Fitting a helical minibinder to a Flavobacterium DUF2846 protein

A phenylalanine sits in a glycine-rich loop of the target, a DUF2846 domain-containing protein from Flavobacterium, and a 64-residue helical minibinder was modelled against that loop and its surroundings. All structures and binding outcomes here were computed, and none was measured.

Target sequence: MKIVKLNKFLIITFLSITALMKAQDSVSIPKKAKVYFLRSTGFVGSGASFKTYIDGELVSKLSNKKYSIHEVSEGKHECYVLFGGLKINEKVEKCEIEVQPNKITYVQFFLDNGILGFKIYCKEITEEDAKKKIEKMKEEVKYL

Starting binder: DPSVAVINEAIEDAFEMVIFILQRLIWLVSKSGLSEEEKKEIIKILFKMYKEVKSMYKYFKENN

A model of the two together, with the target as the first chain:
């Protein structure tokens, strides 16, 4: 009776550990997908690279009329740009993207120049629009 | 040397900021209420400065 009860406890404990290990295996690292960053800005700012960020990490210094390709996990991410090396207490316009494992996400960076100031920001764009723009661009040679 | 790399990046950022400021000045002058003749005179000077700073930046990048 003691041996049979001990074996049942060991079997139940092993099955529970195995189920927990299976649950951890099924909660795998999220699949990765590509995010394209596109820049086609005008004369103002054309001599500077855009310091582009995903989730607080600098991922590329993007030149005018260039694109860059990044791999990120599926799910929500924040994209933004910091211009130059100045850490100014400026409002940074972030663009939130929802990355899906079977889709490429495309983000375009903009510089809107105005009399009283300028604005650098990003927006998600459609694959159709992005492909048209990429035809006129080259991939960035040196991301960082 | 890591400190050299940090300084060189700061110099590149500074060059890019100066170039940006010159480009903004050219654009702002073009939108100003100055006469067309005054605009041409000022933009000519600003564009020359812009080209000179771009040349200095190119030289720096090629040698650092």
């Amino acid at each position: 009776m003691k041996i049979v009860k001990l074996n049942k406890f060991l079997i139940i404990t092993f099955l529970s550990i195995t189920a927990l290990m299976k649950a951890q295996d099924s909660v795998s690292i999220p699949k990765k997908a590509k995010v394209y960053f596109l820049r086609s800005t005008g004369f103002v700012g054309s001599g500077a690279s855009f310091k582009t960020y995903i989730d607080g990490e600098l991922v590329s210094k993007l030149s005018n009329k260039k694109y860059s390709i990044h791999e990120v996990s599926e799910g929500k991410h924040e994209c933004y740009v910091l211009f130059g090396g100045l850490k100014i207490n400026e409002k940074v316009e972030k663009c939130e993207i929802e990355v899906q494992p079977n889709k490429i996400t495309y983000v375009q960076f903009f510089l809107d120049n105005g009399i009283l100031g300028f604005k650098i920001y990003c927006k998600e764009i459609t694959e159709e629009d992005a492909k048209k723009k990429i035809e006129k661009m080259k991939e960035e040679v040196k991301y960082l | 040397d890591p400190s050299v790399a940090v300084i060189n990046e700061a110099i590149e950022d500074a060059f890019e900021m100066v170039i940006f400021i010159l480009q903004r000045l050219i654009w702002l002058v073009s939108k100003s209420g100055l006469s067309e003749e005054e605009k041409k005179e000022i933009i000519k000077i600003l564009f020359k400065m812009y080209k000179e700073v771009k040349s200095m930046y190119k030289y720096f990048k090629e040698n650092n």

That phenylalanine is F43, and its loop continues through V44, G45, S46 and G47. The site also takes in F83, the stretch from N113 to F118, and two lysines on strands, K51 and K61. The binder's first helix made most of the starting contacts, with a little help from the second. At each step, a script mutated the parent sequence, meaning the best design up to that point.

Step 1. W27F/Y57K changed a residue on each helix. Binder W27, on the first, had rested against target V44, N113, G114 and I115, while Y57, on the second, only grazed G47. Relative to the starting design, the pair strengthened the predicted association and became the parent sequence. The smaller F27 kept N113 and G114, and K57 formed a hydrogen bond to the G47 backbone. Binder R24 also reached V44, while E16 lost its bond to the target's S49 backbone. The new lysine bond or the rearranged packing may have helped, but neither mutation can take the credit alone.

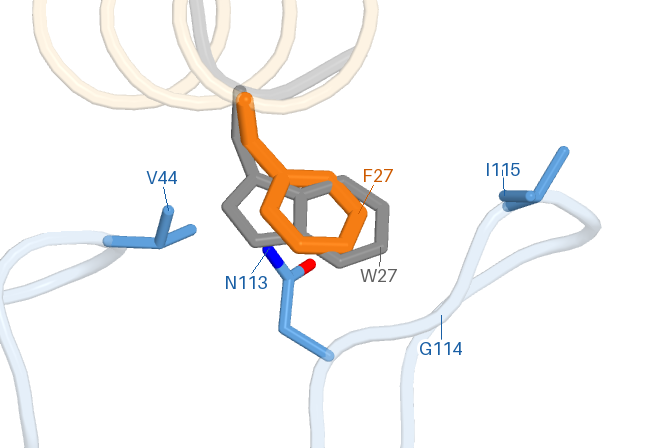
W27F is shown with target V44, N113, G114 and I115, with the old side chain in gray, the new one in orange and the target residues in blue. In every panel, a dashed line is a polar contact in that particular model; the description keeps to bonds found in a majority of the models.

Step 2. R24A shortened a first-helix arginine that lay against target V44 and G117 and hydrogen-bonded to N113 and the G114 backbone. The modelled complex appeared far less stable than the parent's, and the mutation was dropped. Alanine touched only F118. Nearby, binder F27 traded G114 for V44, and L28 and K31 both lost I115. The arginine's length and hydrogen-bond donors probably helped hold this target loop against the helix.

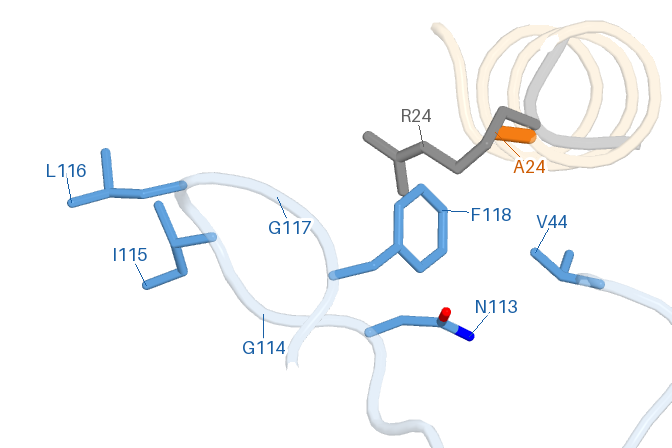
R24A is shown with target V44 and the stretch from N113 to F118.

Step 3. F27Y added a hydroxyl to the binder ring that sat against target N113 and G114. The variant was predicted to bind about as strongly as the parent sequence, so F27 stayed. Tyrosine kept both contacts, added I115 and hydrogen-bonded to the N113 backbone. A hydroxyl gives up bonds to water when it enters an interface, which may explain why the extra bond brought no clear gain.

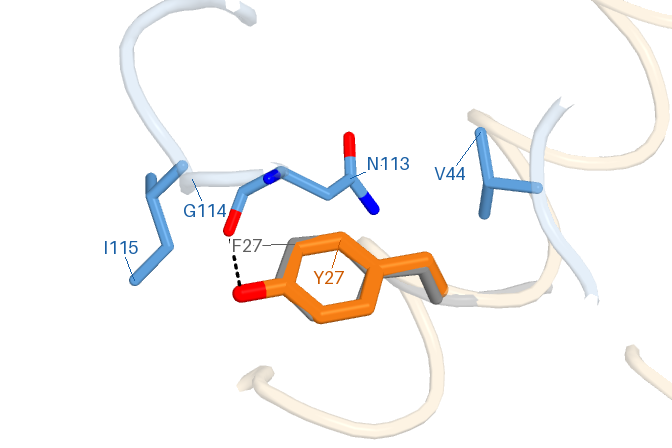
F27Y is shown with target V44, N113, G114 and I115.

Step 4. Q23E put a negative charge on the first helix, where glutamine had touched target F43 and V44 and hydrogen-bonded to S46 and the backbones of F43 and G45. Predicted affinity improved, and the mutation joined the parent sequence. Glutamate lay along F43, V44 and G45, kept the S46 bond, and bonded to the backbones of G45 and G47, although binder F47 lost touch with F43. A loop can cradle a carboxylate with its backbone NH groups, and this one likely suited a charged acceptor better than a neutral amide.

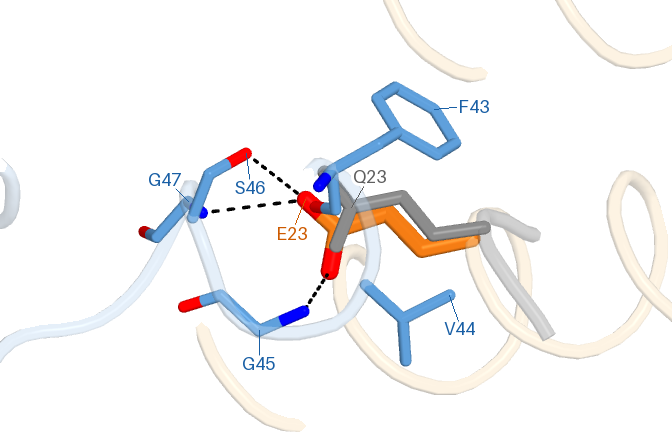
Q23E is shown with the target loop from F43 to G47.

Step 5. E23A removed that carboxylate, which had been bonded to target G45, S46 and G47. The mutation was expected to lower affinity sharply and was not kept. Alanine still touched F43 and V44, and binder F47 regained F43, but the hydrogen bonds from position 23 were gone. Nonpolar contact alone seemed a poor substitute for them.

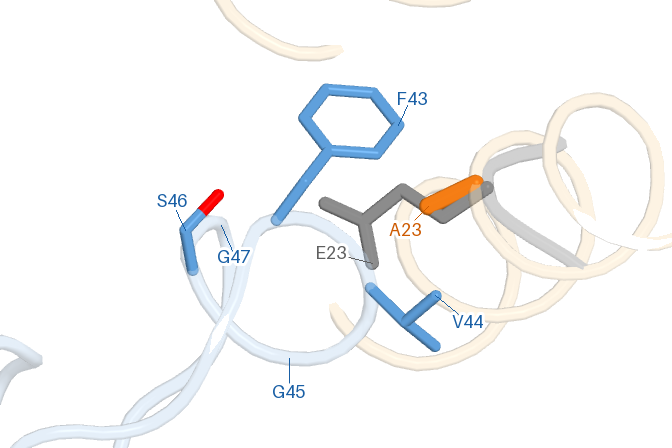
E23A is shown with the target loop from F43 to G47.

Step 6. F20W/L28F enlarged two first-helix residues. F20 had nestled among target V44, G45, F83 and F118, and L28 had leaned on I115. Together the mutations greatly weakened the computed association, and both were discarded. The new rings kept those partners, and W20 even bonded to N113, but binder R24 lost its own N113 bond and its contact with V44 and G117. The tryptophan may have displaced the arginine, though its effect cannot be separated from that of L28F.

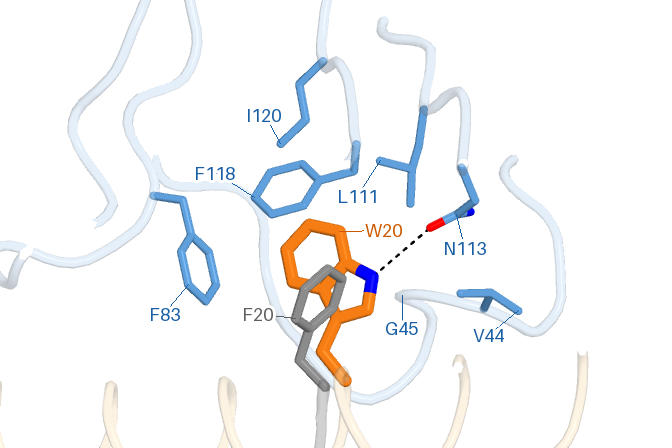
F20W is shown with target V44, G45, F83, L111, N113, F118 and I120.

Step 7. D13Q/R24W replaced two charged residues on the first helix. D13 had formed a salt bridge with target K51 and touched G84 and G85, while R24 had engaged V44, N113, G114 and G117. The predicted complex looked less stable, so the parent sequence stood. Q13 only brushed the aspartate's partners, and W24 lay against G117 and F118 without the arginine's hydrogen bonds. Binder F27 lost N113 and K31 lost I115, while F47 regained F43. The missing salt bridge, the missing hydrogen bonds or both could account for the decline.

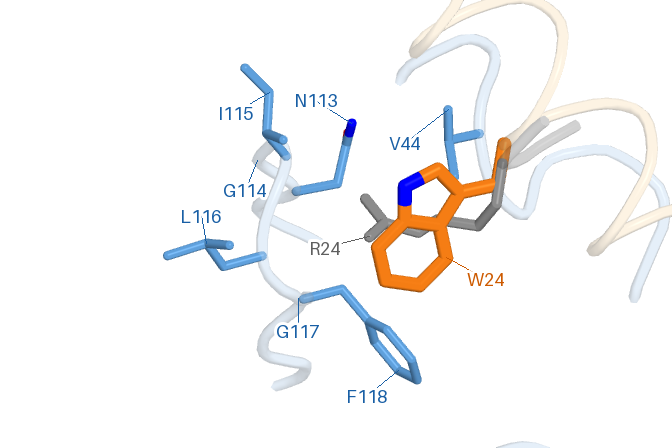
R24W is shown with target V44 and the stretch from N113 to F118.

Step 8. F27H/L28F altered neighbors on the first helix. In the current parent, F27 touched target V44, N113 and G114, and L28 touched I115. The variant was predicted to bind less strongly and was set aside. Histidine retained only V44, while F28 spread over N113, G114 and I115. Binder R24 lost contact with V44 and G117, and K31 with I115. A smaller, more polar ring at 27 may have covered the loop poorly, or the bulkier F28 may have shifted it. Both variants containing L28F fared worse, but it was never tried alone.

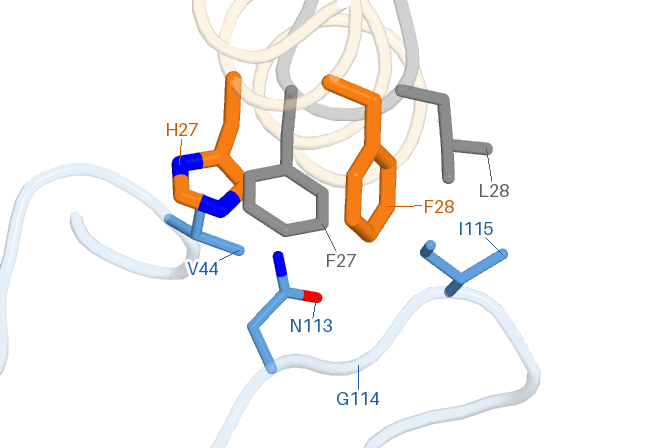
F27H/L28F is shown with target V44, N113, G114 and I115.

Step 9. F47M swapped a ring for a flexible chain on the binder's second helix, at a position with no consistent target contact in this parent. Predicted affinity stayed about the same, and F47 remained. Methionine found no lasting partner either, so there was probably little to gain or lose.

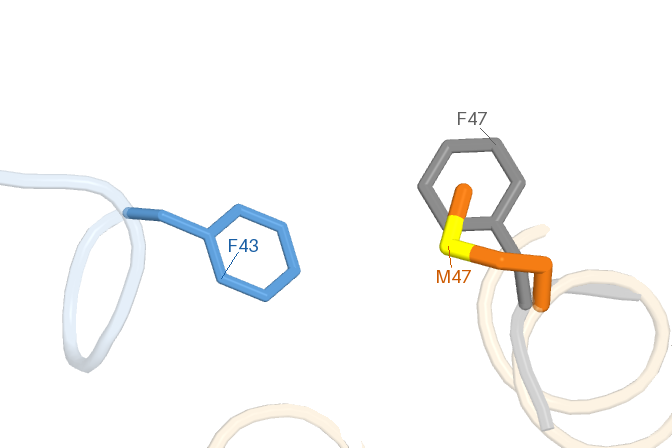
F47M is shown with target F43.

Step 10. K57H replaced the second-helix lysine that hydrogen-bonded to the backbone of target G47. It was expected to leave affinity roughly intact, and the parent kept its lysine. Histidine made only glancing contact with G47, while binder E16 gained bonds to the side chain and backbone of target S49. Either the lysine's bond was worth little or the new bonds made up for it.

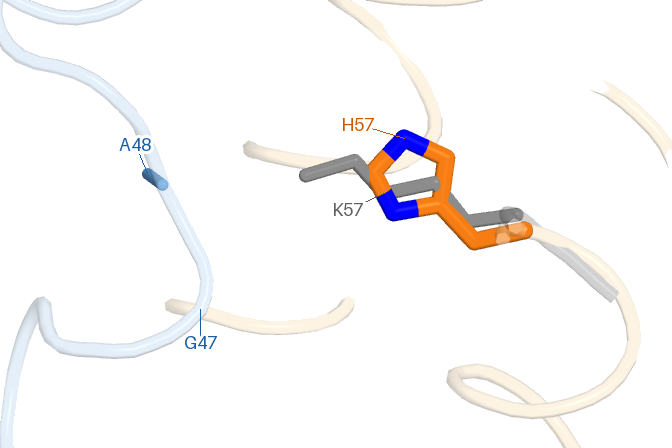
K57H is shown with target G47 and A48.

Step 11. I19L moved the branch point of a first-helix side chain that rested against target G47. The mutation strengthened the modelled association and was carried forward. Leucine touched the same glycine, and binder F47 came back into contact with F43. The contacts do not readily explain the gain. Leucine generally suits a helix better than isoleucine, and its shape may have fitted the loop more closely.

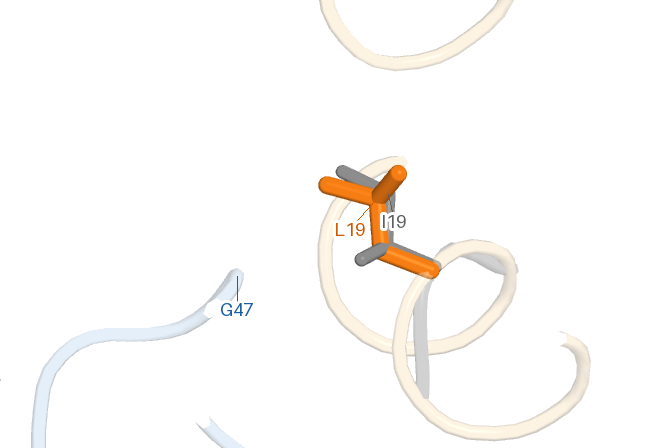
I19L is shown with target G47.

Step 12. F47M was tried on the new parent sequence, in which binder F47 lay against target F43. The computed complex appeared about as stable as the parent's, and the mutation was not adopted. Methionine only skimmed F43, suggesting that this contact between rings contributed little.

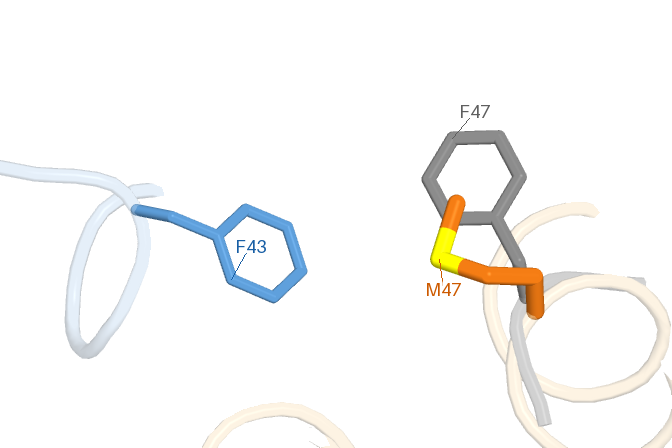
F47M, made in the L19 parent, is shown with target F43.

Step 13. E23W/I26Y placed large aromatics a turn apart on the first helix. E23 had lain along target F43, V44 and G45, bonding to the G45 and G47 backbones, and I26 had touched F43. Predicted binding was far weaker, and the pair was rejected. W23 bonded to the G42 backbone and contacted G42, F43, L111 and N113, while Y26 had no regular partner. Binder F20 exchanged V44 and G45 for L111, and R24 lost V44. Losing the carboxylate could be explanation enough, given step 5, but the added bulk probably disturbed the fit too.

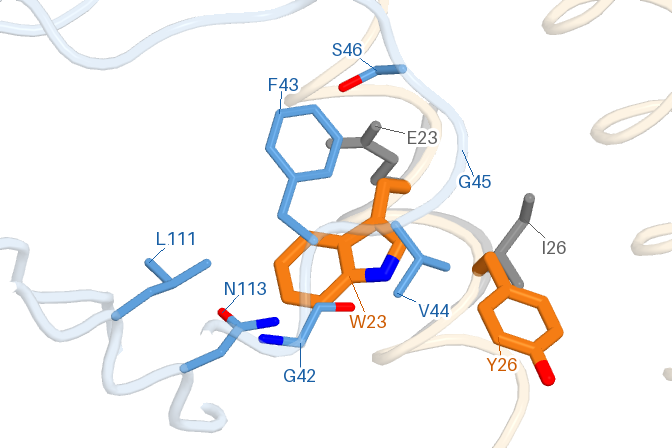
E23W/I26Y is shown with target G42 through S46, L111 and N113.

Step 14. R24E reversed the charge of the binder residue that touched target V44 and G117 and bonded to N113 and G114. Predicted affinity fell, so the arginine stayed. Glutamate kept only V44. Like alanine and tryptophan, it failed to reproduce the arginine's hydrogen bonds, which suggests that this loop favors a long donor. The drop was milder than with alanine, perhaps because glutamate still reached V44 and the neighboring contacts survived.

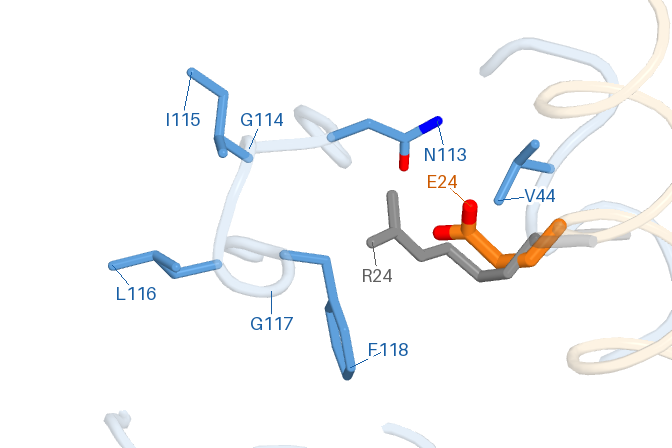
R24E is shown with target V44 and the stretch from N113 to F118.

Step 15. E9M removed an acid near the start of the first helix that formed salt bridges with target K51 and K61. The mutation was expected to leave affinity about where it was and was not retained. Methionine hardly reached either lysine, but binder E12 picked up a salt bridge with K61. That replacement, along with the modest value of salt bridges exposed to water, may explain the tolerance.

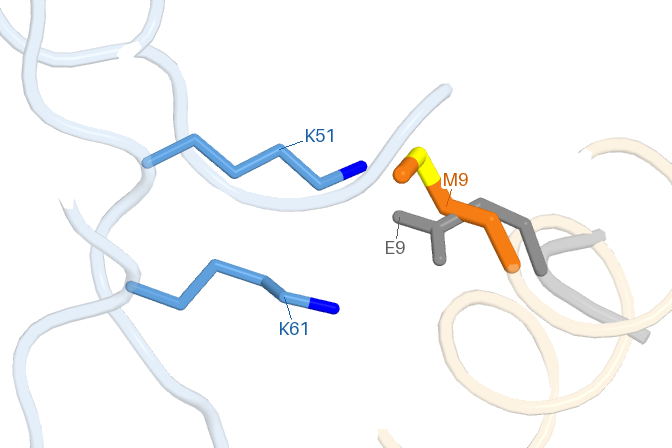
E9M is shown with target K51 and K61.

Step 16. E23Q restored the binder's original glutamine in place of the glutamate bonded to the backbones of target G45 and G47. The predicted association weakened greatly, and E23 was kept. Glutamine bonded to S46 and to the backbones of F43, G45 and S46, but not to G47, and binder Y50 lost F43. Since it was hardly short of hydrogen bonds, the difference likely lay in the carboxylate's charge and its reach to G47, in agreement with step 4.

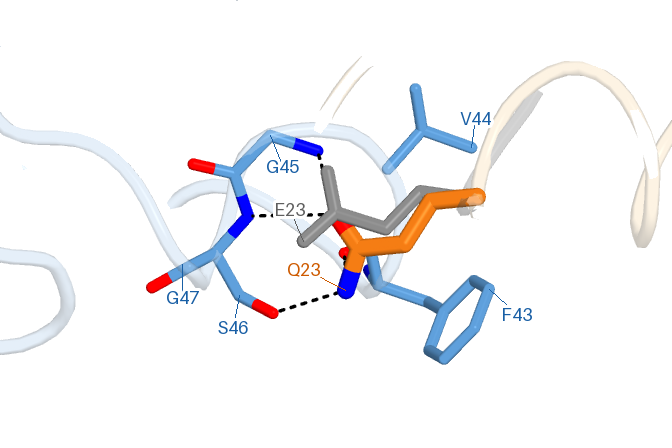
E23Q is shown with the target loop from F43 to G47.

The best design came from step 11 and carried I19L/Q23E/W27F/Y57K. It was predicted to bind far better than the starting design, and its interface was modelled with confidence.

Final binder: DPSVAVINEAIEDAFEMVLFILERLIFLVSKSGLSEEEKKEIIKILFKMYKEVKSMKKYFKENN

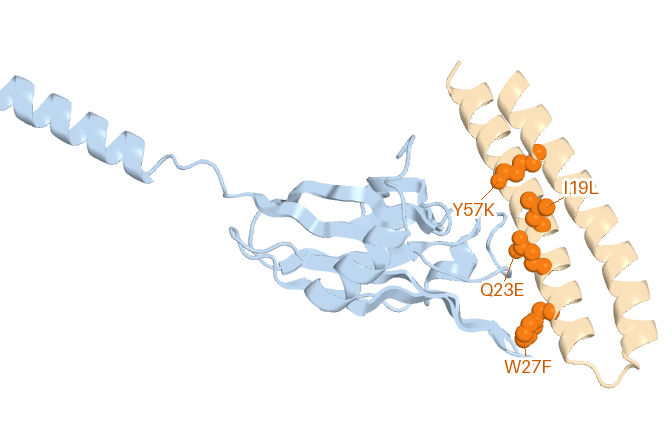
The whole final complex is shown with the target in pale blue, the binder in pale orange and the side chains that differ from the start as orange spheres.

For this target, the predictions favor a helix that offers each of two loops a suitable charged partner. Binder position 23 wants glutamate, facing the backbone of target G45 and G47, where even glutamine fell well short. Position 24 wants arginine, reaching target N113 and G114. Around them, the models favor leucine at 19 against G47 and phenylalanine or tyrosine at 27 beside N113 and G114. F20, among target V44, F83 and F118, and L28, against I115, are safest left as they are, although they were only changed in pairs.

The edges look more forgiving. Binder positions 9, 47 and 57 each accepted a substitution with little predicted effect, while the value of the salt bridge from D13 to target K51 was never isolated. The predictions argue most clearly against giving up the carboxylate at 23 or the arginine at 24, and more tentatively against crowding them with larger rings at 20, 26 or 28.